Side-chain swaps in a minibinder against a DUF2249 protein

The target is a DUF2249 domain-containing protein from Pseudomonadota, possibly a single domain of it: MSQERVLDVRGLEPPEPLERVLDAVATLQPGERVRMIHHREPCLLYPLLSKRGFNHLAEAKSEDHHEILIWRKGDAAAAPYGLQE

The starting binder has 68 residues: MKKVEVKFELEDGTYIVVELDSSLEDIIEELTDFFDVDKMEEDSDEDREYFYFYLKDGRKVEIIILKQ

This is the structural model for those sequences.
Amino acid sequence: MSQERVLDVRGLEPPEPLERVLDAVATLQPGERVRMIHHREPCLLYPLLSKRGFNHLAEAKSEDHHEILIWRKGDAAAAPYGLQE
Amino acid sequence: MKKVEVKFELEDGTYIVVELDSSLEDIIEELTDFFDVDKMEEDSDEDREYFYFYLKDGRKVEIIILKQ
């Protein structure tokens, strides 16, 4: 059973969106993932997350509404549906 | 088909280098969404254009575009 922590960083001034997302993922528990809400897809964030040991999955909800799921590598219980590799 | 190389300095002084299939405009907007940019500088040579972003915490992000 997975748990989701929602982190909405829309409207925050830099560097707060980055600081909040890094803090949230650093405190992830087993079986837990972060759902980050942002106004665009944050492609520069992805290599930073990967280096820190996190997977991601981007979901484009609308032109200005993107959700990025983030969970620890190797935590199959935290992975979204169908992504347990 | 334009690939953009981004060299990003980490807090420990090491670098991540990635190639992105994104426009320069999109990359700059993402940088300014996530990082507190102090200034930007541009340079070029025969083969490449260089964009240097200096963050207020002292780190540097370098964007390199191959001329085609």

The site on the target has a largely nonpolar face, formed by helical residues P17, L18, C43, L44, L45, P47 and L48, with K51 alongside. Next to it lie strand residue H38, the loop from H39 to P42, and loop prolines P14 and P15. The binder meets this surface with its first two strands, its first helix and the loop that follows.

All structures here are predicted, and every verdict on binding is computed from them rather than measured. Each mutant is compared with the baseline, the best design so far. Swaps always refer to binder residues.

In this binder, D36P does not appreciably alter predicted binding. Position 36 lies in the loop after the first helix, where aspartate and proline both rest against target P15. A salt bridge also appears between binder E11 and target R52, without evident benefit. The starting design remains the baseline.

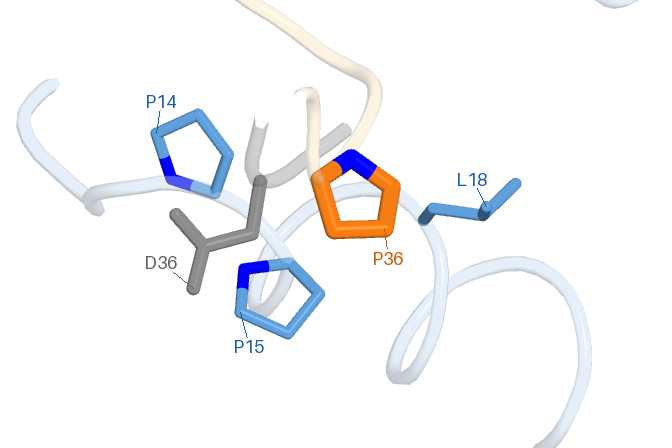
D36P near target P14, P15 and L18, with the old side chain in gray, the new one in orange and target residues in blue. Throughout, dashed lines are the polar contacts of just the one model drawn; a bond that most other predictions lack is treated as absent in the text.

Under K39S, the predicted affinity hardly moves. Neither lysine nor serine at this third-strand position makes lasting contact with the target, so the interface has little to gain or lose. The swap is not kept.

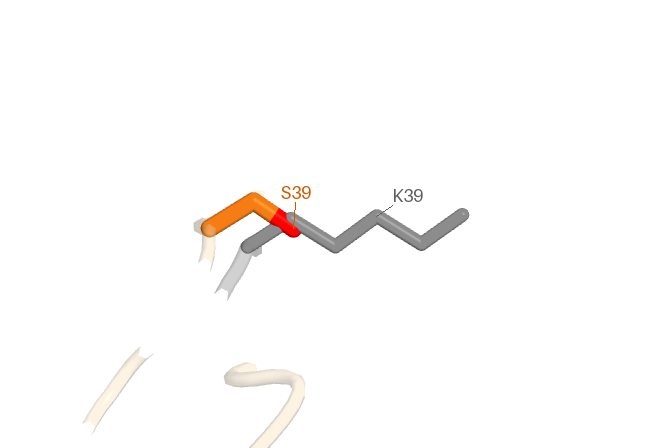
K39S, with no target residue near enough to be drawn.

Think of E30N+T32Y as a large upgrade to predicted binding. Both positions are in the first helix. Binder E30 lies against target P42, C43 and L44 and hydrogen bonds to the backbone of C43 and L44. N30 preserves these contacts and adds a bond to the backbone of target E41. An asparagine amide can both donate and accept hydrogen bonds, and it avoids burying a charge, which may suit this stretch of backbone. Binder S22 also comes to rest on target C43.

Position 32 only grazes target P14, as either threonine or tyrosine. The contacts therefore point toward N30, but the swaps are not tested separately. Both enter the baseline.

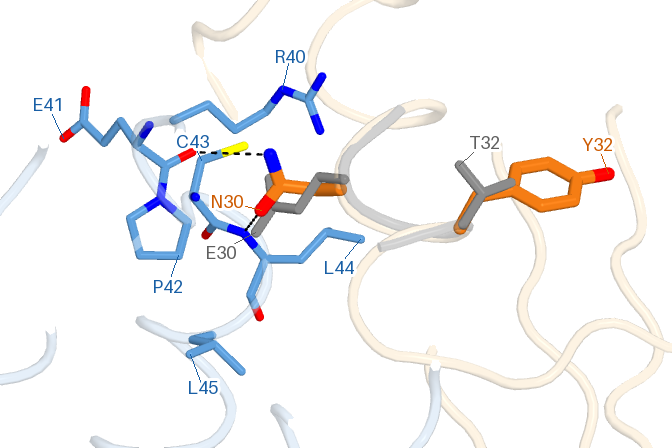
E30N+T32Y beside the target segment from R40 to L45.

If D36P is applied to this new baseline, binding is expected to go down. The aspartate lies against target P15, whereas the proline only brushes P14 and P15. Its rigid ring may fit the loop less well in this background, although the contacts do not show why. A swap that is neutral in one design need not be neutral in the next, and D36 stays.

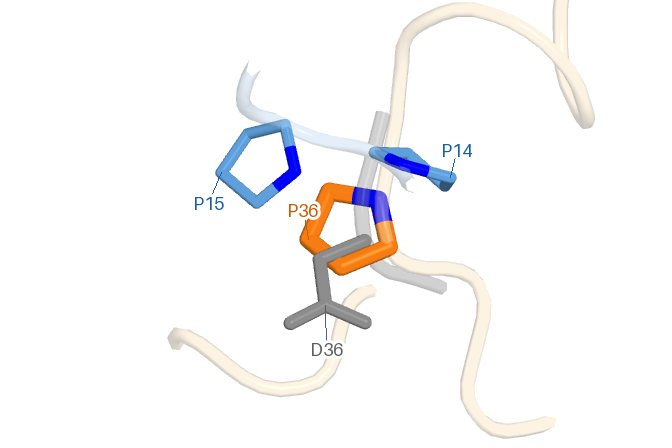
D36P beside target P14 and P15.

As for E29Y+N30D, the binder ends up binding worse in the model. Y29, in the first helix, still leans on target R40 but cannot form the glutamate's salt bridge. D30 pairs with R40 and retains the backbone bonds to target C43 and L44, but loses the bond to E41. A charged aspartate has no side-chain hydrogen to donate, which could explain that loss.

Elsewhere, binder D26 gains bonds to R40 and binder L20 meets L44, while D33 loses its bridge to R40 and S22 leaves C43. With so much rearranged, neither swap can be blamed alone, and both are dropped.

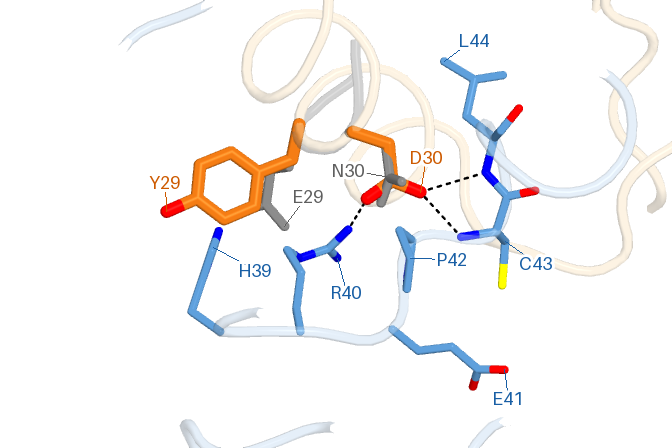
E29Y+N30D beside the target segment from H39 to L44.

In this binder, F8M boosts predicted binding. Both side chains reach from the first strand to target L44 and L48, and with methionine present, binder I16 also settles against L48. A flexible, unbranched side chain probably fits among these leucines more easily than a rigid ring, leaving room for its neighbor. M8 joins the baseline.

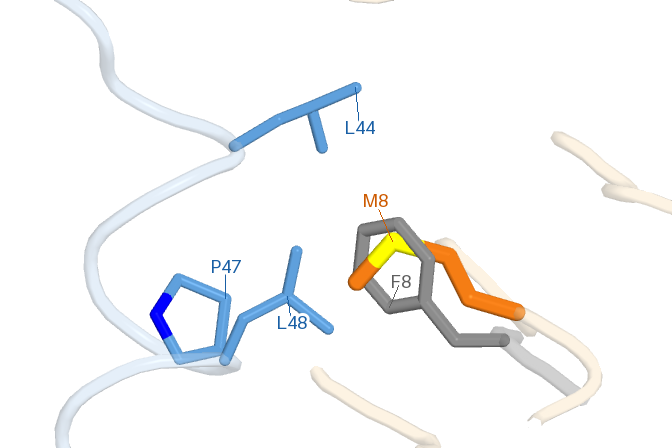
F8M with target L44, P47 and L48.

Under D36P+M40I, the modelled affinity moves downward. P36 rests on target P15, which the aspartate only skims in this baseline, so closer contact is no guarantee of improvement. Binder position 40, in the third strand, has no persistent target contact with either residue. The contacts do not explain the decline, and both swaps are left behind.

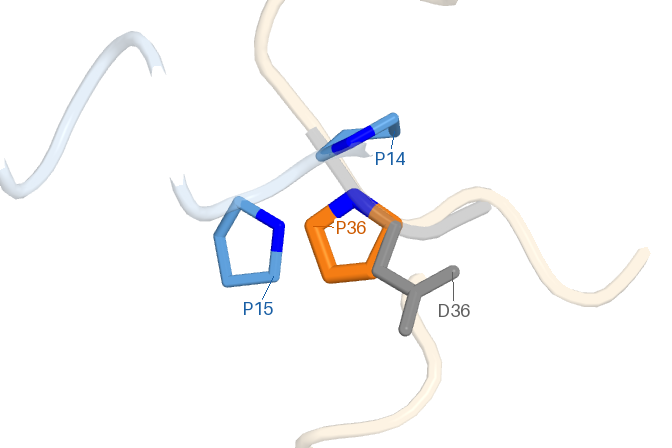
The D36P swap of D36P+M40I, near target P14 and P15.

Think of L31V+E49I as an upgrade to computed binding. In the first helix, the smaller valine touches target L44 just as the leucine does. Position 49, in the fourth strand, stays out of the interface, and binder D33 loses a hydrogen bond to target H38. These contacts offer no clear explanation. Isoleucine favors strands and might steady the binder's fold, but either swap could be responsible. The pair becomes part of the baseline.

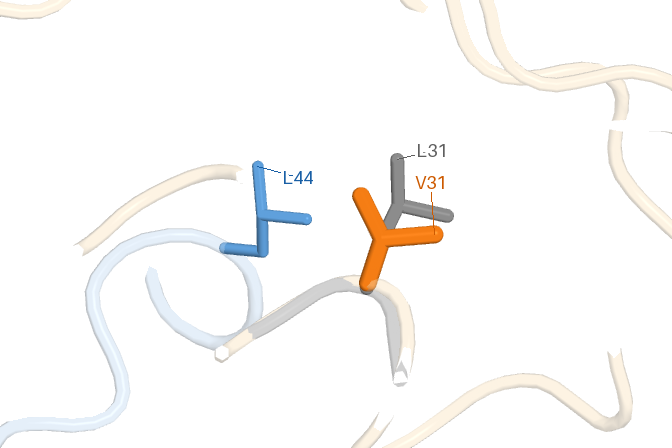
The L31V swap of L31V+E49I, next to target L44.

If L20M+K39Y is applied, predicted binding stays about flat. From the second strand, M20 sits against target C43 and L44, which the leucine scarcely reaches, while Y39 makes no lasting target contact. Binder F34 picks up target M36 and binder F35 picks up L44, but binder I27 loses L44. Packing seems to be redistributed rather than improved, and the baseline stands.

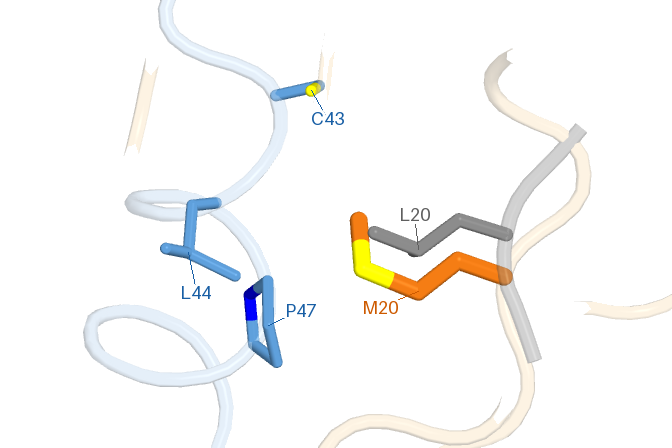
The L20M swap of L20M+K39Y, with target C43, L44 and P47.

As for E29L, the binder is predicted to bind about as well as before. Leucine stays against target R40 but gives up the salt bridge. This ion pair therefore appears dispensable, perhaps because water competes for the charges. That also makes its loss an unlikely sole cause of the E29Y+N30D result. E29 is retained.

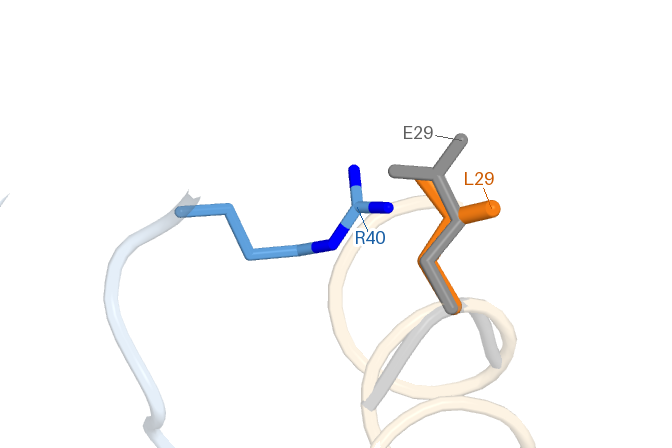
E29L beside target R40.

In this binder, L20I+E29L leaves predicted binding essentially unaltered. L29 again touches target R40 without a bridge. I20 makes fuller contact with target C43 and L44, but binder S22 and I27 lose their respective contacts with those residues. As with methionine, position 20 seems to gain at its neighbors' expense. Neither swap is adopted.

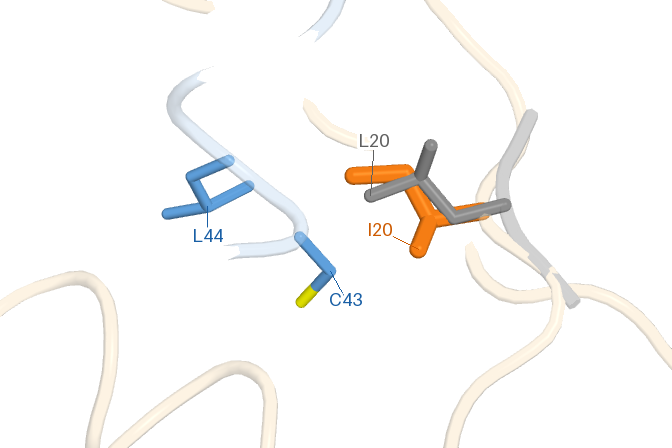
The L20I swap of L20I+E29L, beside target C43 and L44.

Under Y32F+D33Y, the computed affinity moves sharply downward. F32, like the tyrosine, only grazes target P14. The larger change is at helix position 33, where aspartate lies against target H38 and R40, hydrogen bonds to H39 and forms a salt bridge with R40. Y33 gives up both polar links, instead bonding to the backbone of target V9 and lying against V9, P17, H38 and H39.

Binder F34 also loses target H38, and I27 loses L44. New links from binder D26 to R40 and from E29 to H39 do not compensate. A bulky ring replacing a short, well-paired acid is the likely cause, though it is not isolated here. The mutant is discarded.

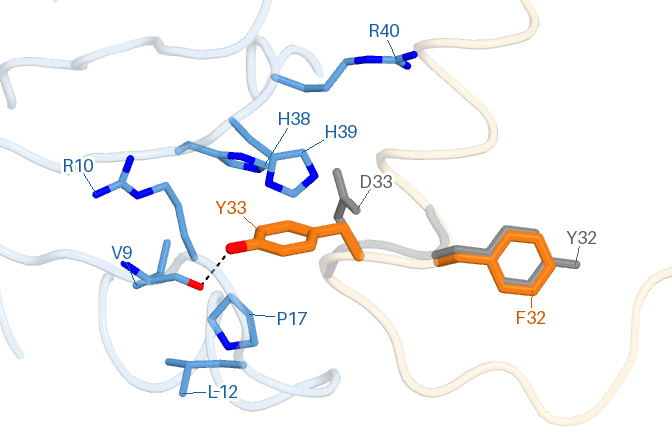
Y32F+D33Y, with target residues including V9, P17, H38, H39 and R40.

Think of I27V+E29D as neutral for predicted binding. Each swap shortens a first-helix side chain by one carbon while preserving its chemistry. V27 still touches target L44, and D29 still pairs with target R40. The baseline is unchanged.

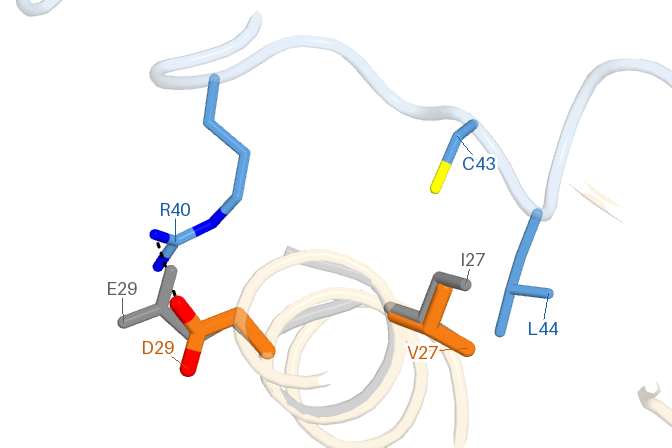
I27V+E29D with target R40, C43 and L44.

If I27V is applied alone, binding is expected to stay flat. Here the valine only just reaches target C43 and L44, and binder M8 loses contact with target P47. Close packing by position 27 appears to matter little, and I27 remains.

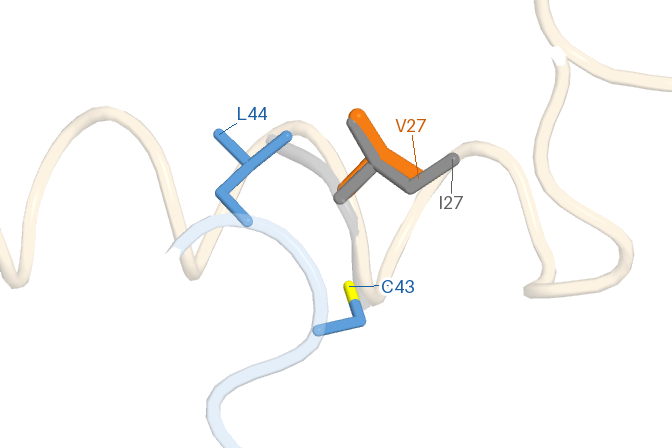
I27V near target C43 and L44.

As for E29K+D36E, the binder ends up binding about as well as before in the prediction. K29 replaces the salt bridge with a positive charge near target R40, while E36 touches target P14 and P15 as the aspartate does. Tolerance of a charge reversal further suggests that position 29 contributes little, although compensation by E36 cannot be excluded. Neither swap is carried forward.

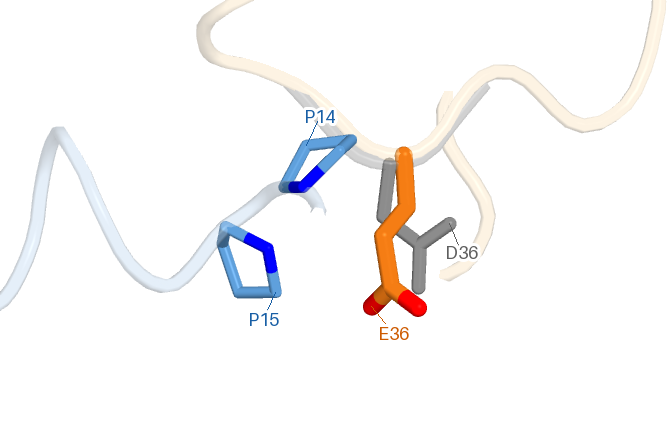
The D36E swap of E29K+D36E, beside target P14 and P15.

In this binder, I16A+D33M greatly reduces predicted binding. From the second strand, I16 covers target P47, L48 and K51, whereas the small alanine hardly reaches L48. M33 lies against target H38, R40 and P42 but loses the hydrogen bond to H39 and the bridge to R40. Once more, binder F34 loses H38 and I27 loses L44. Nonpolar packing and polar pairing are removed together, so their costs cannot be separated. The mutant is set aside.

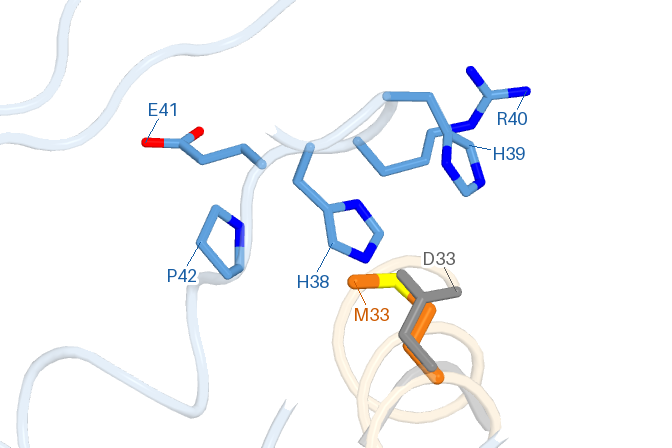
The D33M swap of I16A+D33M, beside the target segment from H38 to P42.

The best design carries F8M+E30N+L31V+T32Y+E49I. It is predicted to bind far better than the starting binder, with a confidently modelled interface.

Its sequence is: MKKVEVKMELEDGTYIVVELDSSLEDIIENVYDFFDVDKMEEDSDEDRIYFYFYLKDGRKVEIIILKQ

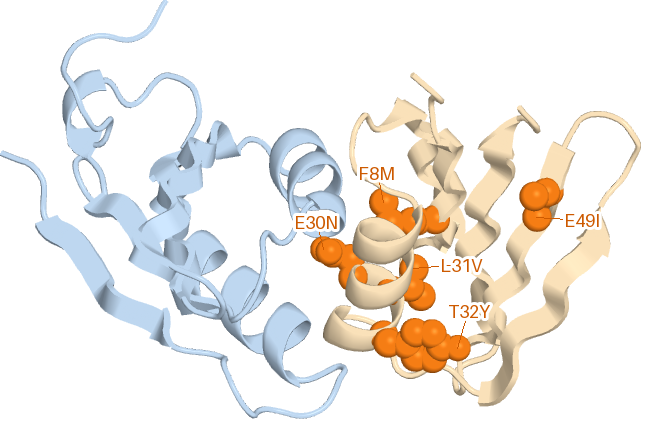
The final complex, with the target in pale blue, the binder in pale orange and side chains that differ from the start as orange spheres.

For this target, the predictions favor nonpolar cover over L44, P47 and L48, supplied by binder V6, M8, I16, V18 and V31, with flexible methionine preferred to phenylalanine at position 8. Binder F34 and F35 cover the patch around target L18, although they are never varied. The target's H39 to L44 segment appears to want short polar partners: a neutral amide at binder position 30 for the backbone, and aspartate at 33 for H39 and R40. Both preferences are inferred from paired swaps.

Binder positions 20, 27, 29 and 39 look tolerant, and extra contact at 20 brings no predicted gain. The changes to avoid are proline at 36 in the improved binder and, judging from pairs, an acid at 30, a large uncharged residue at 33 and a very small one at 16.